Researcher: What surface does this minibinder cover on the anaerobic ribonucleoside-triphosphate reductase-activating protein from Clostridiaceae?

Target: MIRIAGIIKESITDGEGLRLVVFAQGCKHQCPGCHNPDTHPFEGGSTIQKEEIIEMILENPLLDGITFSGGDPFFQVEAFLQLSLLIREKVTPHFPHFTIMAYTGFTYEKLMESSPIYSPLLNEIDVLIDGPYIQSQRTMDLNFIGSVNQRILNMKETLIQQKPVLYSM

Starting binder: NIEKAAEEQAELMEARLSDSQKKEMIKKVERMIKEFEAMKIGEGQNFGKYSPKVTIEALRILKRKLSQ

Modelled complex:
Amino acid sequence: MIRIAGIIKESITDGEGLRLVVFAQGCKHQCPGCHNPDTHPFEGGSTIQKEEIIEMILENPLLDGITFSGGDPFFQVEAFLQLSLLIREKVTPHFPHFTIMAYTGFTYEKLMESSPIYSPLLNEIDVLIDGPYIQSQRTMDLNFIGSVNQRILNMKETLIQQKPVLYSM
Amino acid sequence: NIEKAAEEQAELMEARLSDSQKKEMIKKVERMIKEFEAMKIGEGQNFGKYSPKVTIEALRILKRKLSQ
């Protein structure tokens, strides 16, 4: 079960290509000016089975990937890990270019320092957009970030090199 | 810049899609434009940093590039 604020089945503004977007419910970051404030309460939203998300993906072969957004998926790390593993099992054999992208208000460094529970999900994410939204650093450039402090990380290379590696597209 | 970002999306899709899949994508983009055009500001939708108007502009640019 995953607690969600909603799902957008087809988006071109939430990562590279055409993406299915899962908006996680729950966030403790309290960023001033957050774009998704209704996603902050952990008791809000609704629940969905990971298998239902897989069916949505398989129904649309034009998808380039899935994006975890909303509140913060790392407050539901086990649920999003199990979804990611199911994607690798059920989707990737048919769509080998299908990518997993995620937004988080944590930084990569904070996730790695705080607990080993985050590493399995980080291993499944292809592109991580990390960092809290900082309103005084707001940018309107269409590069999938809200403020210039945020980074777009190539997670495979970041984990191999054990330091943040920027995603080039 | 919305135009540059939409062009980058088009280039990604051009590299991945067959001719028949591009025609299907164009139909999807047309539907997405109509859905956003029918959407009124403030109607229960809480989408990230981009307004419906900016999203429609991006979708129109994408449709144009895929139709070339």

Modeller: Its three helices and a loop cover the target's E10 to L18 loop and the neighbouring patches around L62, F23 and I145. All structures and outcomes here are computed, with no binding measured.

Researcher: The first trial is R16->Q/K28->Q. Binder R16 and K28 form salt bridges with target D64 and E10. What happens?

Modeller: The pair is predicted to destabilize the complex greatly, leaving no reliable pose. Neutral glutamines probably cannot replace those charge pairs. The starting design remains the template, the best so far, on which each trial builds.

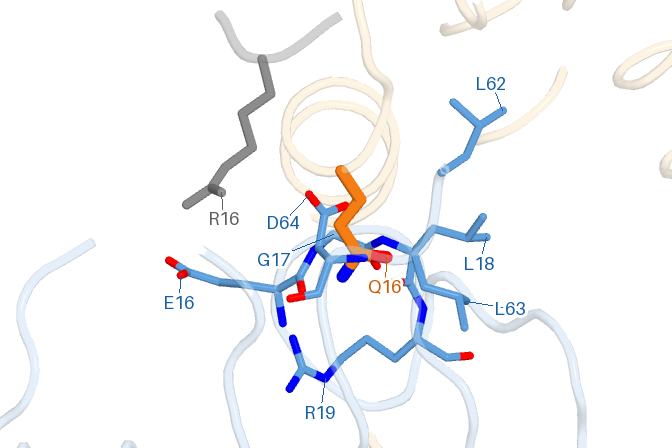
R16->Q overlaid on the template pose near target L62 and D64, with the old side chain gray, the new orange and target residues blue. Dashes in these pictures mark polar contacts in a single prediction; the text counts only contacts that most of the models share.

Researcher: And Q9->G/N46->Y? Binder Q9 hydrogen-bonds to the backbone of target I12, G15 and G17, while N46 grazes target H35.

Modeller: This is predicted to destabilize the complex. G9 only brushes target G17, and Y46 finds no steady partner. Losing the amide that grips the loop is the likely cost.

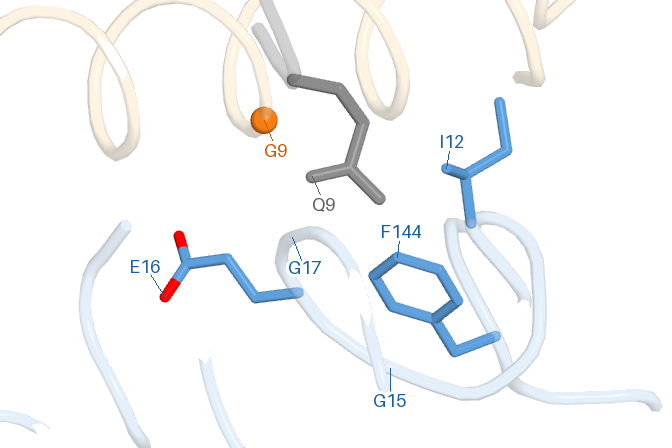
Q9->G beside target I12, G15 and G17.

Researcher: What about A5->G/R16->Q? Binder A5 has no steady contact, and R16 meets target D64 and H97.

Modeller: A large destabilization is predicted, with no dependable placement. The missing salt bridge is again suspect, though glycine may also loosen the first helix.

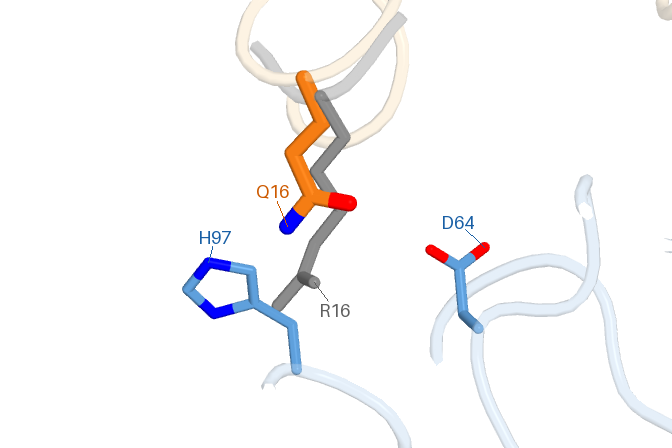
R16->Q overlaid on the template pose near target D64 and H97.

Researcher: M13->I/K28->D changes a methionine lying on target G17 and L18, and the lysine paired with target E10. How does it fare?

Modeller: It is predicted to destabilize the complex severely. The pose shifts, I13 meets target I12 and L18, and D28 sits near target E10, probably turning attraction into repulsion.

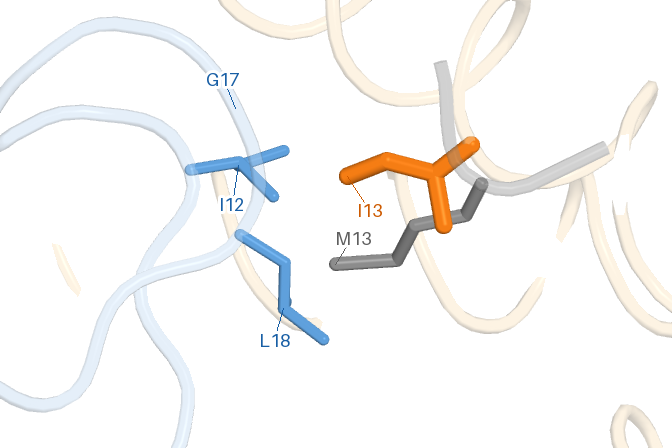
M13->I near target I12, G17 and L18, with the old binder overlaid on the new pose.

Researcher: And A5->F/M25->L? Binder A5 lacks a partner, while M25 rests on target L18 and L62.

Modeller: These are predicted to stabilize the complex, and both enter the template. F5 reaches target T13, N143 and F144, whereas L25 only skims the methionine's partners. The ring plausibly fills unused space, but neither replacement is tested alone.

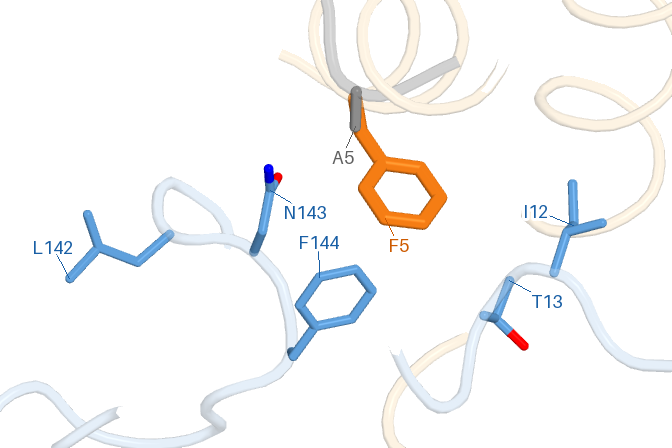
A5->F beside target T13, N143 and F144.

Researcher: What of L12->F/K49->L? Binder L12 touches target E16. K49 touches target H35, M140 and I145, and hydrogen-bonds to the nearby backbone.

Modeller: Stabilization is predicted, so both are carried forward. F12 covers target E16, G17 and D64, and L49 meets target H35, F144, I145 and G146. Binder I2, F5 and Y50 also gain contact with target L142. Added burial may outweigh the lost hydrogen bonds.

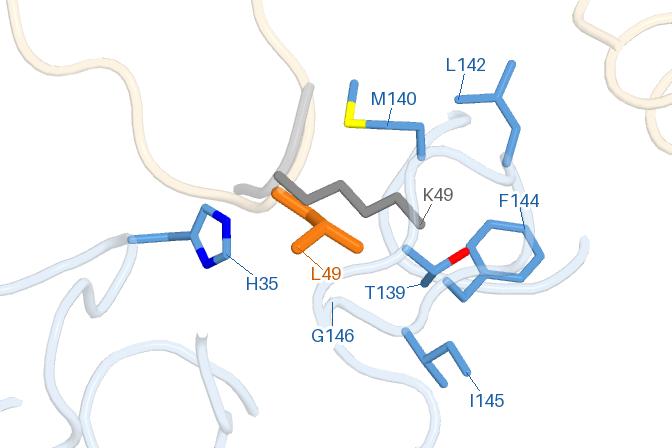
K49->L among target H35, F144 and I145.

Researcher: And E8->K/F47->L? Binder E8 has no steady contact, and F47 lies on target F23.

Modeller: Predicted stability is about unchanged, so the template stays. K8 grazes target M169. L47 keeps target F23 and adds target A5, G6 and, through its backbone, N36, without evident benefit.

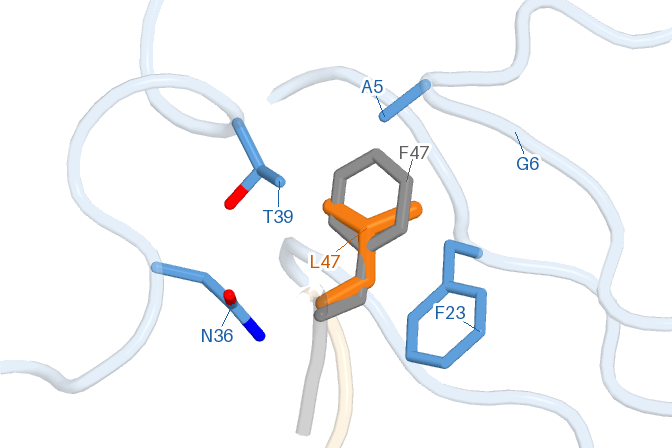
F47->L near target A5, G6, F23 and N36.

Researcher: How about E24->A/L49->F/L59->I/L62->M? Binder E24 touches target L62, L49 sits by target F144, and binder L59 and L62 contact target I12.

Modeller: The set is predicted to destabilize the complex. A24 nearly loses contact, F49 trades target F144 for Y103, and I59 and M62 retain target I12. Binder I2 and F5 leave target L142, which may contribute.

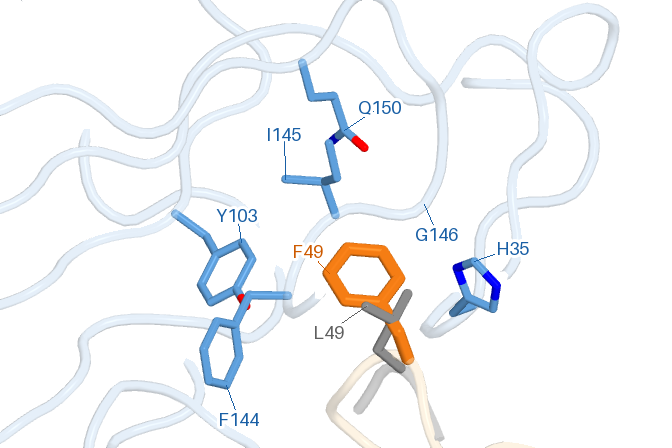
L49->F among target H35, Y103 and F144.

Researcher: R16->P/L62->G replaces the binder's partner for target D64 and one for target I12. The result?

Modeller: Strong destabilization is predicted, and no trustworthy pose emerges. Besides removing those side chains, proline and glycine probably weaken their helices.

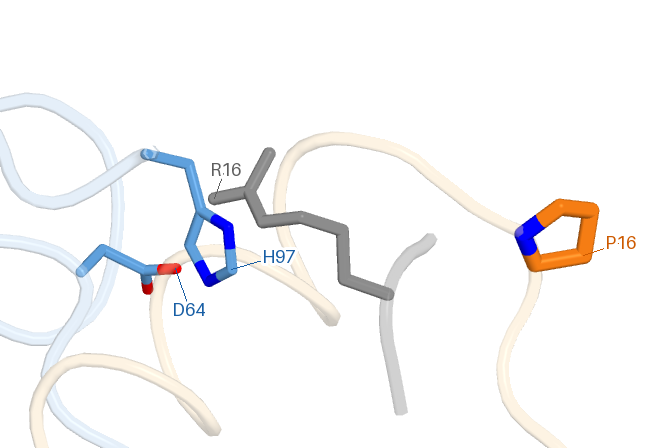
R16->P overlaid on the template pose near target D64 and H97.

Researcher: And I2->V/F47->L, where the old residues touch target L142 and F23 respectively?

Modeller: The modelled complex is about as stable as before, and neither is kept. V2 still reaches target L142, and L47 meets target A5 and F23, so smaller nonpolar groups seem sufficient.

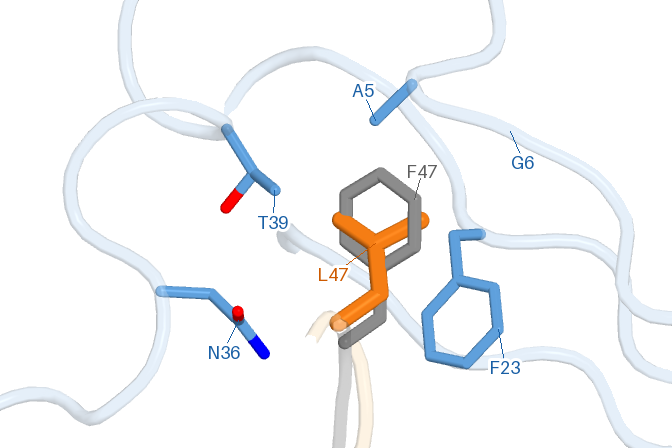
F47->L beside target A5 and F23.

Researcher: What about Q9->E/F12->L/K28->Y/L62->Y? In order, the old residues engage the target's loop backbone, its E16, G17 and D64, its E10 and L62, and its I12.

Modeller: Together they are predicted to destabilize the complex greatly. E9 bonds only to target G17, L12 keeps only target E16, and Y28 has no salt bridge, although Y62 retains target I12. Glutamate lacks glutamine's hydrogen-bond donor, which likely explains part of this.

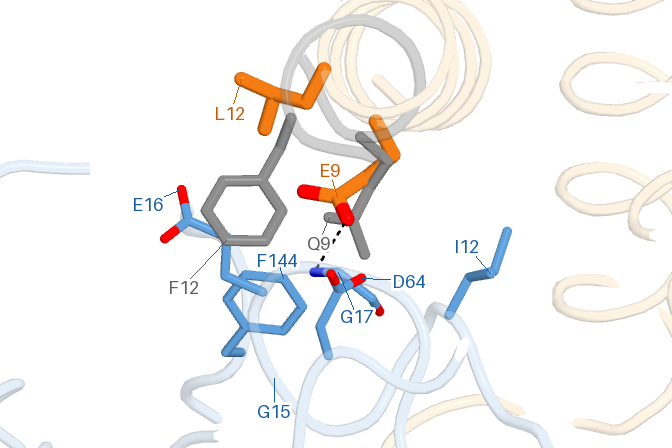
Q9->E/F12->L near target I12, G15, E16, G17 and D64.

Researcher: And G48->K/L49->M in the binder's loop? G48 lightly touches target D14, F23, H35 and N36, while L49 lies between target H35 and F144.

Modeller: Little change in stability is predicted, and the template holds. K48 makes only glancing contacts. M49 keeps leucine's partners and adds target Y103, apparently an equivalent fit.

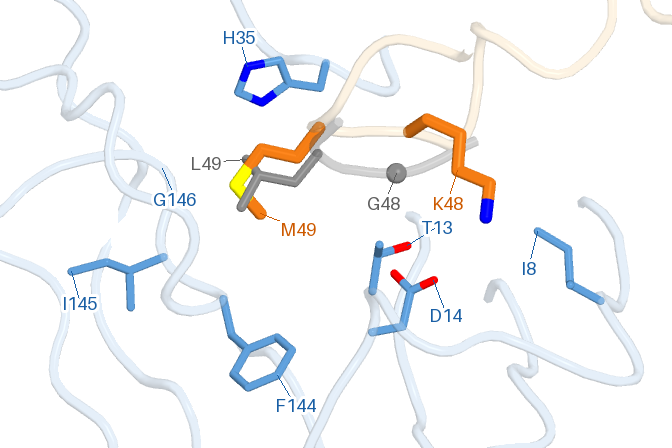
G48->K/L49->M near target I8, H35 and F144.

Researcher: K28->E/F47->Y/L49->F/L62->D alters residues contacting target E10, F23, F144 and I12 respectively. What follows?

Modeller: The prediction is severe destabilization, without a credible pose. Acids facing the target's acidic E10 and nonpolar I12 are plausible causes, though the replacements cannot be separated.

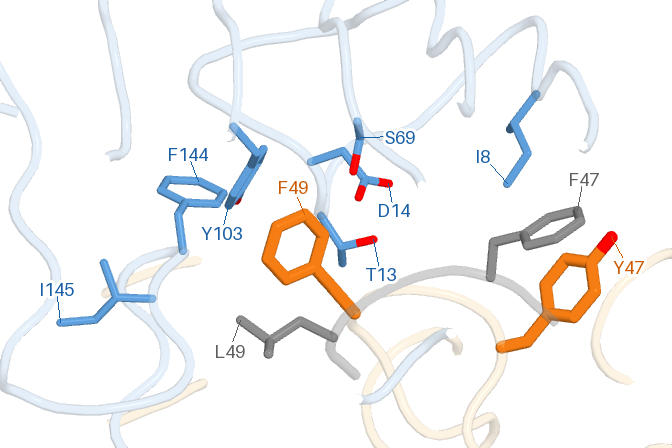
F47->Y/L49->F overlaid on the template pose near target I8, Y103 and F144.

Researcher: And F12->L/E24->Q/L49->A/L62->V? The old residues lie against target E16, L62, F144 and I12 respectively, among others.

Modeller: This is predicted to destabilize the complex. L12 keeps only target E16, Q24 and V62 make faint contact, and A49 has no steady partner. The smaller nonpolar side chains probably bury too little surface.

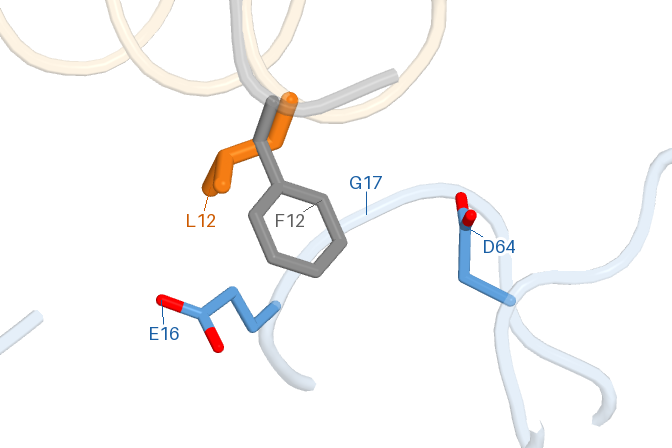
F12->L beside target E16, G17 and D64.

Researcher: What of Q45->F/L62->E? Binder Q45 has no steady contact, and binder L62 rests on target I12.

Modeller: A large destabilization is expected, and the binder cannot be placed reliably. Charge at position 62 probably suits neither target I12 nor the binder's own packing.

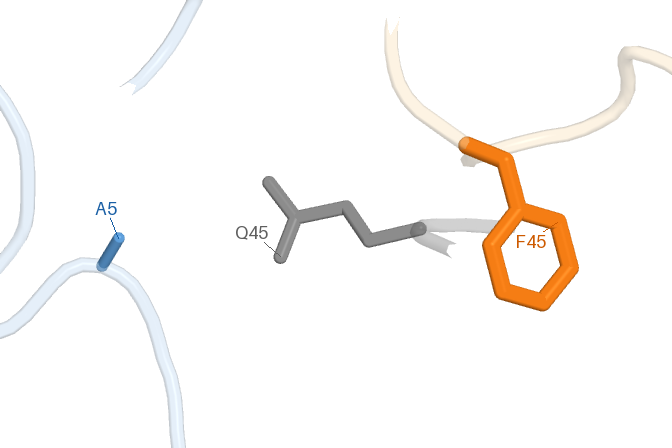
Q45->F overlaid on the template pose near target A5.

Researcher: And K28->Y/L62->F, replacing the lysine paired with target E10 and that same leucine on target I12?

Modeller: They are predicted to destabilize the complex. Y28 lies against target E10, N60 and L62, and F62 keeps target I12. The rings seemingly cannot make up for the lost salt bridge and reduced contact with target L142.

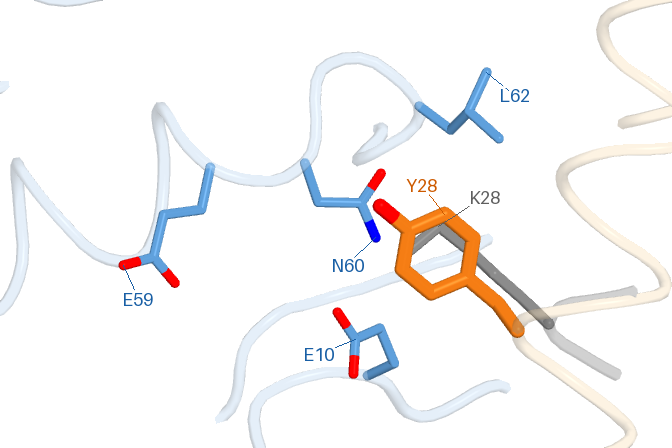
K28->Y near target E10, N60 and L62.

Researcher: How about E8->K/F36->Y/I41->A/F47->L? Of these binder residues, only F47 has a steady contact, with target F23.

Modeller: The combination is predicted to stabilize the complex and becomes the template. L47 meets target G6 and F23, and the backbones of L47 and L49 hydrogen-bond to target N36 and D14. Y36 grazes target I8, while K8 and A41 lack steady partners. Since E8->K/F47->L alone changes little, F36->Y or I41->A probably contributes, but their contacts don't explain how.

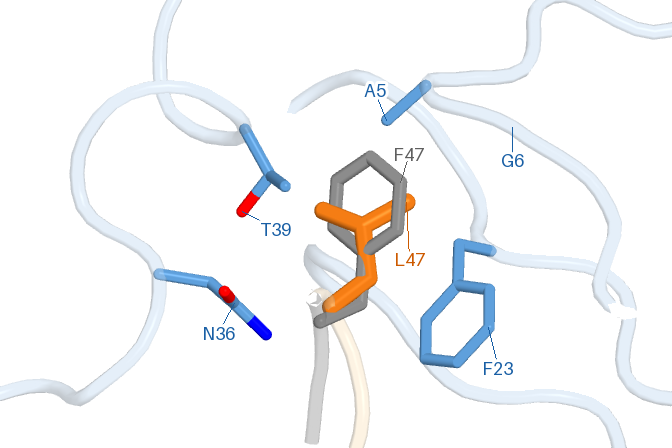
F47->L near target G6, F23 and N36.

Researcher: And F12->R/M13->I/L47->K/L49->S? Binder F12 and M13 cover the target loop around G17, L47 touches target G6 and F23, and L49 touches target F144.

Modeller: Destabilization is predicted. R12 gains a salt bridge with target E16 but loses target G17 and D64, and I13 loses target I12. K47 keeps target F23, while S49 bonds to target D14 but leaves F144. The new polar contacts apparently don't repay the lost packing.

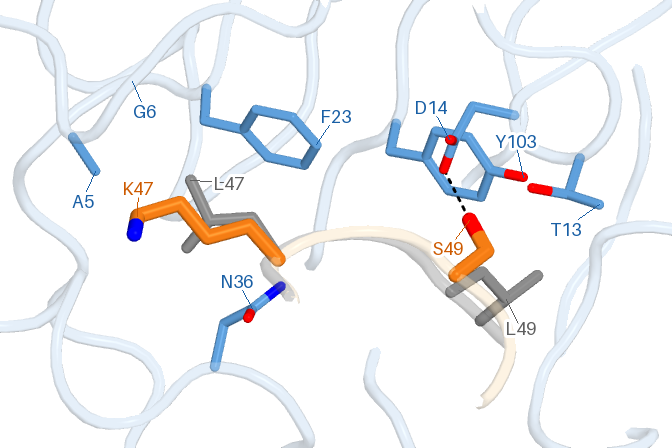
L47->K/L49->S near target A5, D14, F23 and N36.

Researcher: Which design is best overall?

Modeller: The one carrying A5->F/E8->K/L12->F/M25->L/F36->Y/I41->A/F47->L/K49->L, predicted to form a far more stable complex than the start.

Its sequence: NIEKFAEKQAEFMEARLSDSQKKELIKKVERMIKEYEAMKAGEGQNLGLYSPKVTIEALRILKRKLSQ

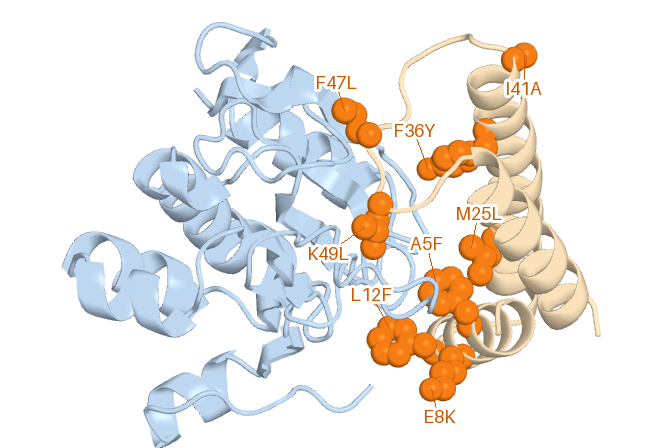
The final complex, with the target pale blue, the binder pale orange and replaced side chains as orange spheres.

Researcher: What does this target want from a binder?

Modeller: The predictions favor glutamine at binder position 9 to hydrogen-bond with the target's loop backbone, and positive charges at 16 and 28 for target D64 and E10. Around these they favor nonpolar packing: phenylalanine at 5 by target L142 and F144, phenylalanine at 12 over target E16 and G17, and binder M13, L59 and L62 around target I12. Leucine or phenylalanine suits position 47 against target F23, and leucine or methionine suits 49 against target F144.

They disfavor removing either salt bridge, acids at 9, 28 or 62, glycine or proline in the contacting helices, and shrinking the nonpolar residues at 12, 49 and 62. Because every trial combines replacements, each single-position preference remains an inference.